# Shaping a minibinder for a Campylobacter coli Fic/DOC protein

The starting design is an 86-residue minibinder directed at a Fic/DOC family protein from Campylobacter coli.

Target: MIDKVLKFLDDGIPKNDFDRQLLASNLVGATNLIELNKKERIITLQAAKKLELNPIKGNFDYQHLKDIHKALFKDVYTWAGKDRMEVGLHGNFGKYAPNGTITNFVPGKDLNVTAQQIFTWLKEDNYLTNSKDLNDFAKNLAEFARNLNALHPFREGNGRTQRIFLNELAKNAGYKLDLNLKESRLKSQPSLVVGLKAYP

Starting binder: SEEEQKELLKRIVKEILKREFGMESDIEVIYSEEEEAFIVRVKAEKDGEERKFEFDVEKEVLENPEVVENLLKFVFEWRMLEAELD

Predicted starting complex, target first:
Amino acid sequence: MIDKVLKFLDDGIPKNDFDRQLLASNLVGATNLIELNKKERIITLQAAKKLELNPIKGNFDYQHLKDIHKALFKDVYTWAGKDRMEVGLHGNFGKYAPNGTITNFVPGKDLNVTAQQIFTWLKEDNYLTNSKDLNDFAKNLAEFARNLNALHPFREGNGRTQRIFLNELAKNAGYKLDLNLKESRLKSQPSLVVGLKAYP
Amino acid sequence: SEEEQKELLKRIVKEILKREFGMESDIEVIYSEEEEAFIVRVKAEKDGEERKFEFDVEKEVLENPEVVENLLKFVFEWRMLEAELD
């Protein structure tokens, strides 16, 4: 219900408690949501580039995901690295899908149990290193990624955090996954690069 | 061939957008020798709302159409929810 409301505000004034709380928690001196969005994007892009060069060392568990989020957002939000339950968002959480329906994510109260299930599955699959070939890896990665996105543990920044986690997970399993932003040749906005291959 | 890969990619993208998102689309695919990737430009429409976006698909991944389909289904879900741009 929630992130698309920010996209429809033409004056940047929050119209609900979620957006008021988001604005109140910023560390960049923003006084409206338009200013916050612009500053957040610049800071987190720079942080993501640093993480690409010096990845967070972790065990591919839920804490590793939180550590990536913290590295991205520590200069933007007071709650960087904390999931929705940790910041008091215990209930239902959703976003508008492109088809006009609401995509529902795991409720805050269920985050810990659901994360345990998802990351236990990842550990038991030996972090996707048991995949037979590239096609099998792509299927297993996509299934994990869909479950990780359904979890959607943070108030904001899930996509950027997940992309970094997934890239490092793939690399550890012997695959080069590209889910990276680069400058568009049209120069109006960053462009996503998509690719997957096995390392030799 | 390069032309076969372009047509395959157009079909996959168009089918995902129609099937999964209910969108009609016009797809342009250009191959970049420098980047060894296909540049995919999308103009998609649903209920009078138009969306334009662009992404690159590395050439090697098109050797495996099932891989491409799995990755792009996931990518489009994220892109439409702004996860890709956040």
């Amino acid at each position: 219900m929630i992130d698309k409301v920010l996209k429809f505000l033409d004056d940047g004034i929050p119209k609900n408690d979620f957006d008021r709380q988001l604005l109140a928690s910023n560390l960049v001196g923003a006084t409206n949501l338009i200013e916050l969005n612009k500053k957040e994007r610049i800071i987190t892009l720079q942080a993501a580039k640093k993480l690409e060069l010096n990845p967070i060392k972790g065990n591919f568990d839920y804490q590793h995901l939180k550590d990536i989020h913290k590295a991205l957002f520590k200069d933007v939000y007071t709650w960087a690295g904390k999931d929705r339950m940790e910041v008091g968002l215990h209930g239902n959480f959703g976003k508008y899908a492109p088809n006009g329906t609401i995509t529902n994510f795991v409720p805050g109260k269920d985050l810990n149990v659901t994360a345990q299930q998802i990351f236990t599955w990842l550990k038991e699959d030996n972090y996707l290193t048991n995949s037979k070939d590239l096609n099998d890896f792509a299927k297993n990665l996509a299934e994990f990624a869909r479950n990780l996105n359904a979890l959607h543990p943070f108030r904001e920044g899930n996509g950027r955090t997940q992309r970094i986690f997934l890239n490092e997970l793939a690399k550890n399993a012997g695959y080069k996954l590209d889910l990276n932003l680069k400058e568009s040749r049209l120069k109006s906005q960053p462009s996503l690069v998509v690719g997957l291959k096995a390392y030799p | 061939s390069e032309e076969e890969q372009k047509e395959l990619l157009k079909r996959i993208v168009k089918e995902i957008l129609k099937r999964e998102f209910g969108m009609e689309s016009d797809i342009e695919v250009i191959y970049s020798e420098e980047e060894e990737a296909f540049i995919v430009r999308v103009k998609a429409e649903k209920d009078g709302e138009e969306r334009k976006f662009e992404f690159d698909v590395e050439k090697e991944v098109l050797e495996n159409p099932e891989v491409v389909e799995n990755l792009l289904k996931f990518v489009f879900e994220w892109r439409m929810l702004e996860a890709e741009l956040d």

The binder's third strand pairs with the target's backbone at Leu192 and Val194, while its third helix lies across target residues including Ala138, Ala145 and Leu179. All structures, and all verdicts on whether binding rises, falls or holds, are computed rather than measured. Each step mutates the parent, the best design so far.

## Step 1: Leu72Gly and Phe74Ile

Binder Leu72 touches target Val194, and Phe74 meets Ala145 and Leu179. What follows from glycine and isoleucine in their places?

Prediction: The modelled interface deteriorates sharply, and the binder cannot be placed reliably. Both mutations remove hydrophobic bulk, and glycine may also loosen the helix.

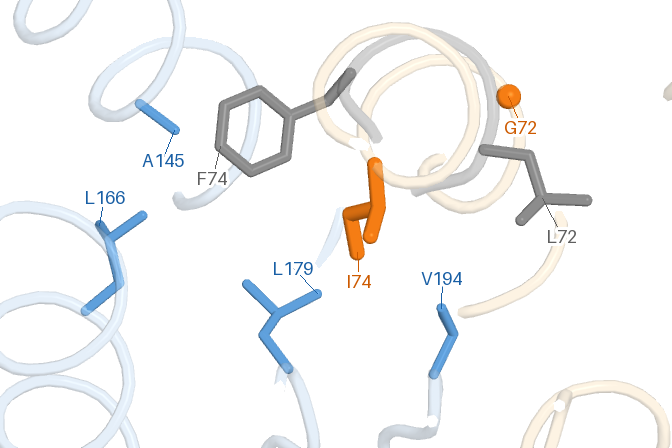
Leu72Gly and Phe74Ile, overlaid on the parent's pose near target Ala145, Leu179 and Val194, with old side chains gray, new ones orange and target residues blue. Only one of the repeated predictions is pictured each time, with dashes for its possible hydrogen bonds; the discussion ignores those that don't recur across predictions.

## Step 2: Glu60Asp and Glu66Asp

Binder Glu60 forms a salt bridge with target Lys197, and Glu66 hydrogen-bonds to Asn135. What does shortening both to aspartate do?

Prediction: The score is essentially level, so the parent stays. Asp60 keeps the salt bridge, and Asp66 touches Asn135 without the hydrogen bond, which seems dispensable.

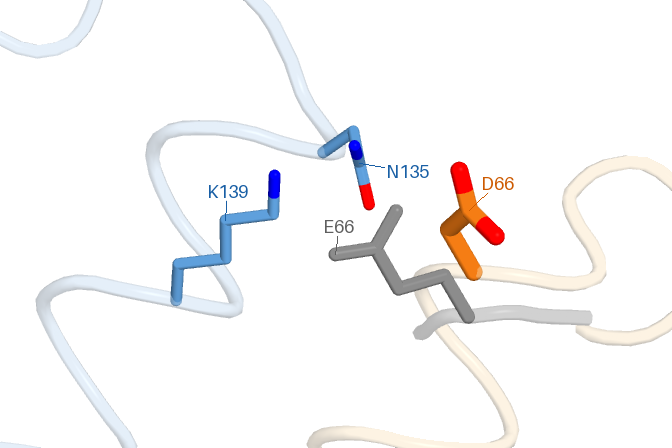
Glu66Asp beside target Asn135 and Lys139.

## Step 3: Arg79Tyr

Binder Arg79, on the third helix, only grazes target Leu192. How does tyrosine fare in its place?

Prediction: This mutation is predicted to boost binding greatly and is carried forward. Tyr79 hydrogen-bonds to the Leu192 backbone, and binder Trp78 gains contact with Leu192. The rigid ring may hold a bonding group in position better than flexible arginine does.

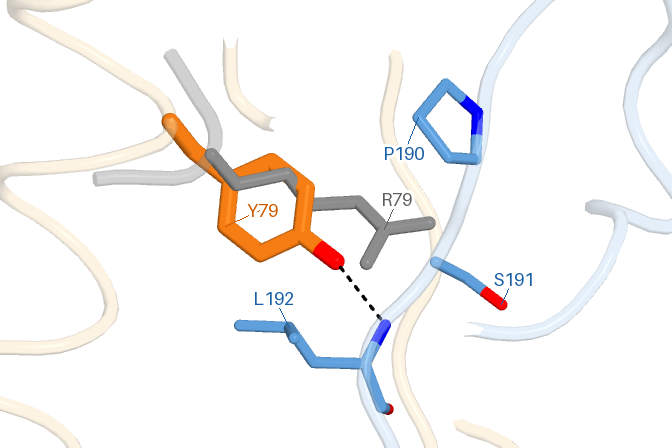
Arg79Tyr beside target Pro190, Ser191 and Leu192.

## Step 4: Leu71Phe and Glu84His

Binder Leu71 rests against target Val194 and Leu196, while Glu84 has no lasting partner. What happens with phenylalanine at 71 and histidine at 84?

Prediction: The variant is inferior by the score and is dropped. Phe71 additionally reaches Leu177 and Gly195, and His84 stays unpartnered. Binder Val61 and Val67 lose Leu196, so the larger ring may be displacing its neighbours.

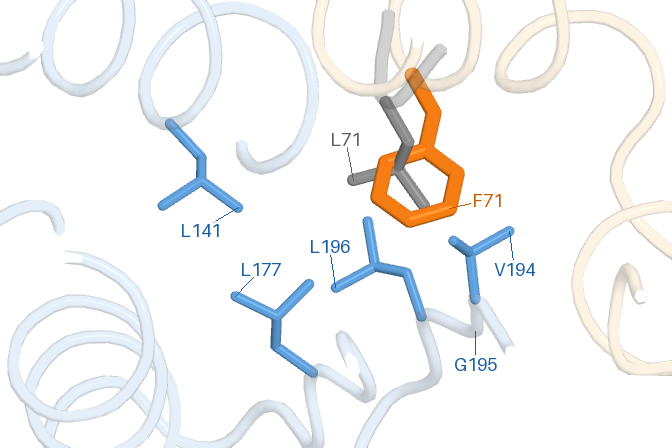
Leu71Phe among target Leu177, Val194 and Leu196.

## Step 5: Asp56Leu

Binder Asp56 pairs with the target strand and forms salt bridges to Lys182 and Arg185. What does leucine in its place change?

Prediction: Modelled binding holds steady, and the parent stays. Leu56 gives up both salt bridges but keeps the backbone bonds to Leu192 and Val194, suggesting that the charge is optional.

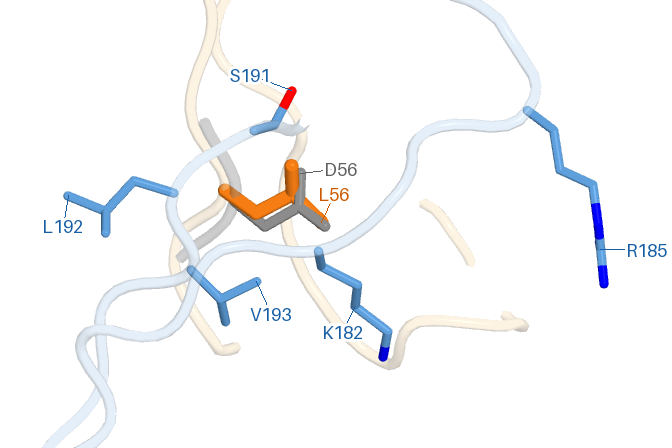
Asp56Leu near target Lys182, Arg185 and Val193.

## Step 6: Glu82Arg

In the binder's tail, Glu82 touches target Lys95 and hydrogen-bonds to His152. How does arginine compare?

Prediction: The two score about alike, leaving the parent in place. Arg82 finds no stable partner, so the glutamate's contacts probably contribute little.

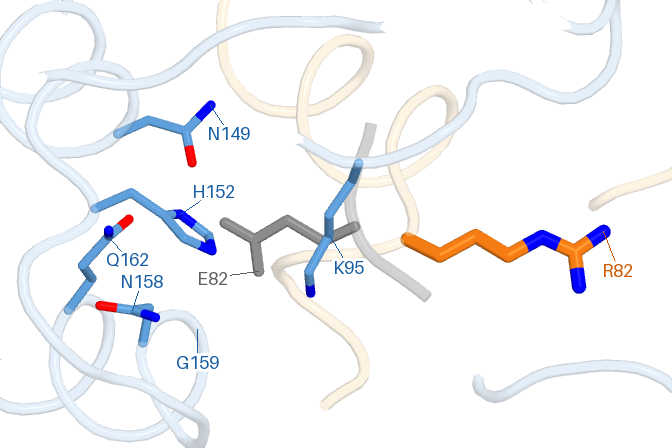
Glu82Arg near target Lys95 and His152.

## Step 7: Asn70Ala and Phe74Leu

Binder Asn70 contacts target Ala138 and Lys139, and Phe74 covers Ala142 and Ala145. What comes of alanine at 70 and leucine at 74?

Prediction: The pair is predicted to impair binding severely and is discarded. Ala70 retains only Ala138, and Leu74 only Ala145. Target alanines leave room that smaller binder side chains probably cannot fill.

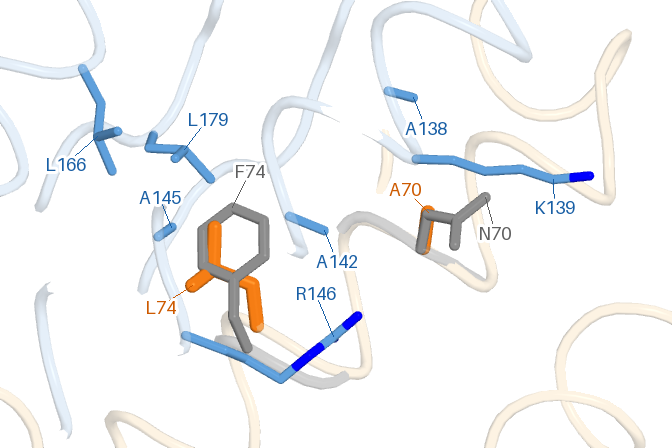
Asn70Ala and Phe74Leu facing target Ala138, Lys139, Ala142 and Ala145.

## Step 8: Glu54Lys and Val75Ile

Binder Glu54 touches target Leu186 and engages Arg185 through a salt bridge and a bond to its backbone. Val75 meets Val194. What if they become lysine and isoleucine, respectively?

Prediction: The modelled interface deteriorates badly, and the parent stays. Lys54 loses those contacts and sits near target Lys187, while Ile75 adds Leu179. Repulsion from this positive loop is a plausible cause, though crowding by isoleucine cannot be excluded.

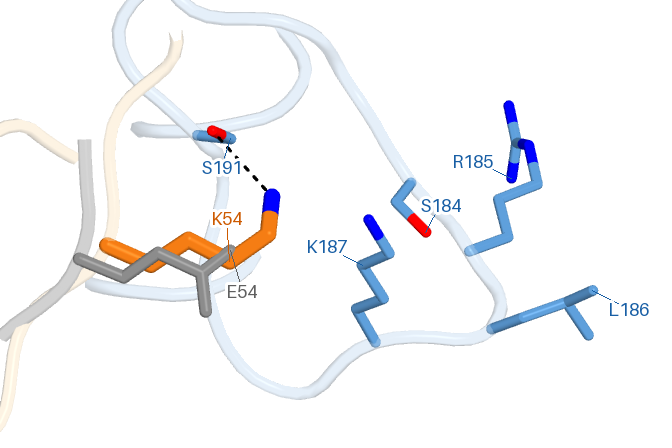
Glu54Lys near target Arg185, Leu186 and Lys187.

## Step 9: Leu85Phe and Asp86Phe

Binder Leu85 contacts target Leu181, Pro190 and Leu192, and its backbone bonds to Arg163. Asp86 forms a salt bridge with Arg160. How does phenylalanine at both positions fare?

Prediction: The modelled interface improves, making this the new parent. Phe86 takes over the Leu181, Pro190 and Leu192 patch, and Phe85 settles against Gly159. The extra buried surface may outweigh the lost polar contacts.

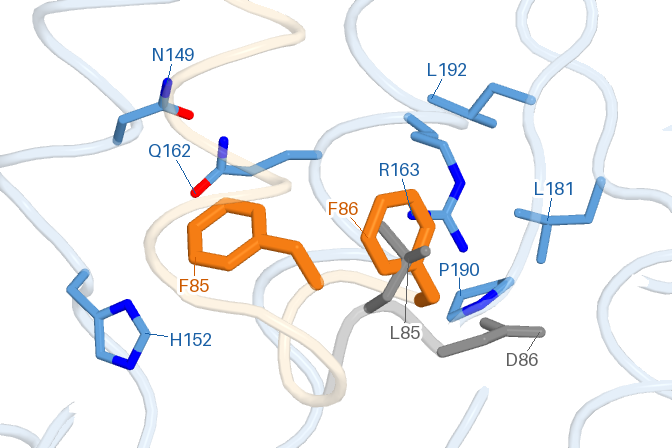
Leu85Phe and Asp86Phe near target Arg163, Leu181, Pro190 and Leu192.

## Step 10: Val61Thr and Met80Leu

Binder Val61 touches target Gly195 and Leu196, while Met80 makes no persistent contact. What do threonine at 61 and leucine at 80 bring?

Prediction: The variant is superior by the score, and both mutations are kept. Thr61, similar to valine in shape, adds a hydrogen bond to the Leu196 backbone. That may explain the gain, although Leu80, still without a partner, could help indirectly.

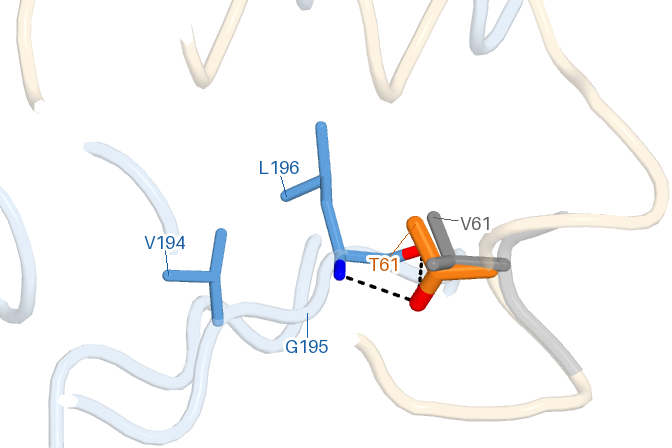
Val61Thr beside target Gly195 and Leu196.

## Step 11: Phe74Met and Tyr79Ser

Binder Phe74 covers target Ala142 and Ala145, and Tyr79 hydrogen-bonds with Gln189, Pro190 and Leu192. What is the effect of methionine at 74 and serine at 79?

Prediction: Together they are predicted to diminish binding greatly, so neither is kept. Met74 trades Ala142 for Leu179, and Ser79, probably too short, loses all stable contact. Either loss could be responsible.

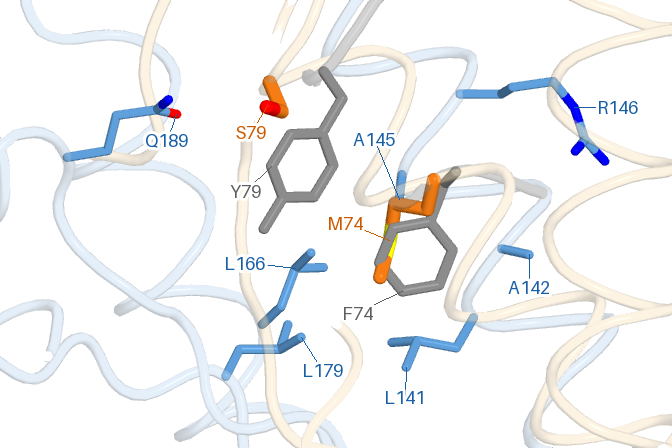
Phe74Met and Tyr79Ser with target Ala142, Ala145, Leu179 and Gln189.

## Step 12: Asp56Glu and Glu77Arg

Binder Asp56 forms a salt bridge with target Lys182. Glu77 forms one with Arg146 and hydrogen-bonds to Asn149. What happens with glutamate at 56 and arginine at 77?

Prediction: The score hardly moves, and the parent stands. Glu56 preserves the aspartate's contacts. Arg77 loses the salt bridge but still touches Arg146 and bonds to Asn149, which may suffice.

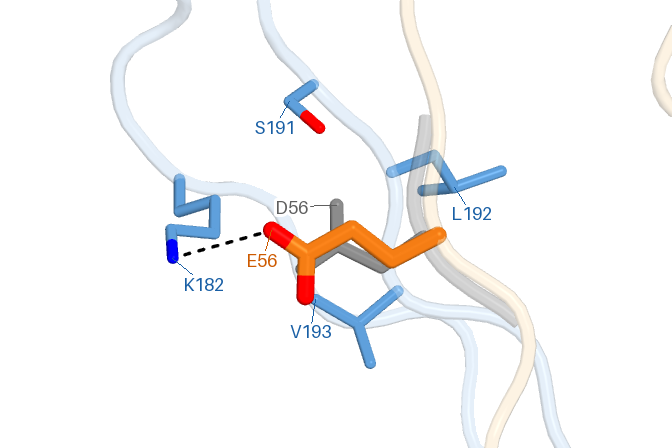
Asp56Glu near target Lys182 and Val193.

## Step 13: Glu66Asp

Binder Glu66 now just brushes target Asn135. What does aspartate alone do here?

Prediction: Modelled binding is practically unchanged, as is the parent. Asp66 is equally peripheral, consistent with step 2.

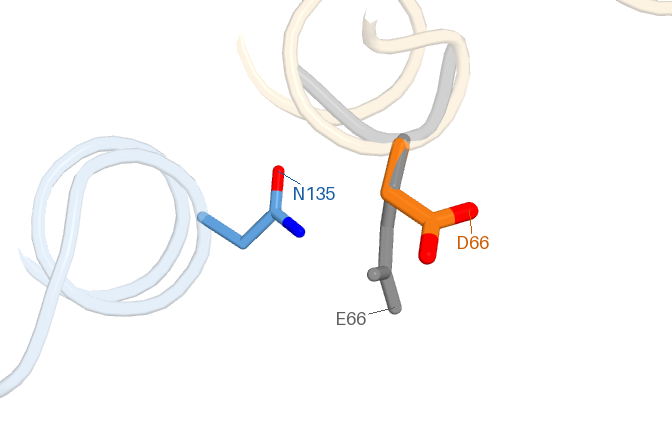
Glu66Asp beside target Asn135.

## Step 14: Asp56Val and Asn70Leu

Binder Asp56 pairs with the target strand and Lys182, while Asn70 meets Ala138 and Lys139. How do valine at 56 and leucine at 70 compare?

Prediction: This pair is predicted to impair binding and is set aside. Val56 keeps the strand pairing without the salt bridge, and Leu70 adds Ala142. Binder Leu71 loses Leu196 and Tyr79 loses two hydrogen bonds, hinting at a shifted helix. Since leucine at 56 is tolerated, lost charge alone seems an unlikely cause.

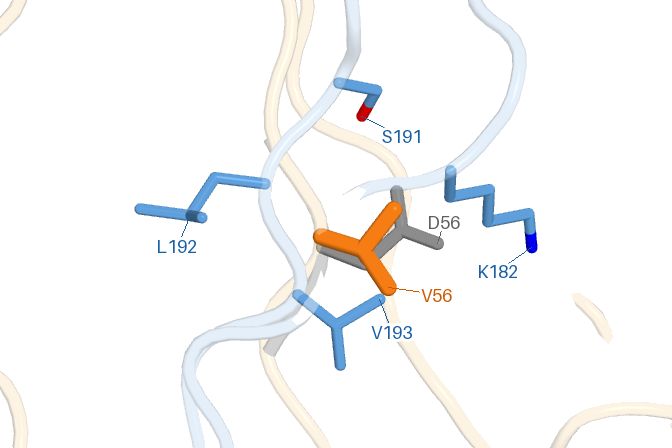
Asp56Val near target Lys182 and Val193.

## Step 15: Glu58Met

Binder Glu58 bonds to the target Val194 backbone and lies against the like-charged Asp178. What does methionine in its place do?

Prediction: The result is a near tie, and the parent remains. Met58 keeps the backbone bond and removes the like-charge pairing, which apparently costs little.

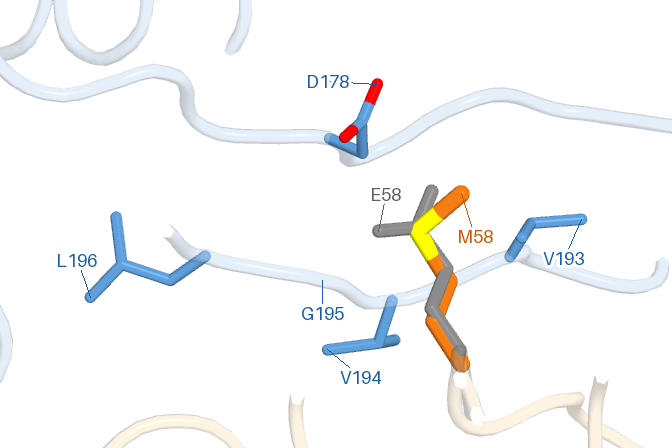
Glu58Met near target Asp178, Val193 and Gly195.

## The resulting binder

The best design comes from step 10 and carries Val61Thr, Arg79Tyr, Met80Leu, Leu85Phe and Asp86Phe. It is far superior to the start by the score, with a confidently modelled interface.

Final binder: SEEEQKELLKRIVKEILKREFGMESDIEVIYSEEEEAFIVRVKAEKDGEERKFEFDVEKETLENPEVVENLLKFVFEWYLLEAEFF

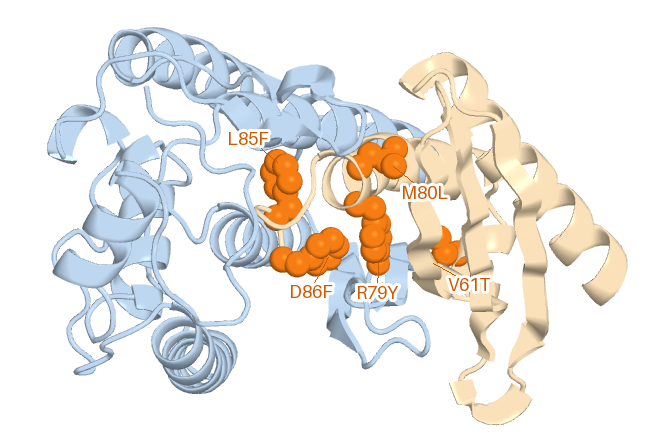
The final complex, with the target pale blue, the binder pale orange and the mutated side chains as orange spheres.

## What this target wants

The predictions favor a binder strand paired with target Leu192 and Val194 through positions 56 and 58, alongside a helix presenting hydrophobic Val67, Leu71, Phe74, Val75 and Trp78. Tyrosine at binder position 79, bonding to the target backbone, is the clearest single gain. Phenylalanines at 85 and 86 are favored as a pair, as is Thr61, bonding to target Leu196, together with Leu80.

The models argue against replacing Phe74 with a nonaromatic residue, enlarging Leu71, replacing Asn70, or putting positive charge at 54 near the target's Arg185 and Lys187, though each of these comes only with a second mutation. Binder positions 56, 58, 60, 66, 77 and 82 accept substitutions with little predicted effect, suggesting that fit and backbone hydrogen bonds matter more here than most salt bridges.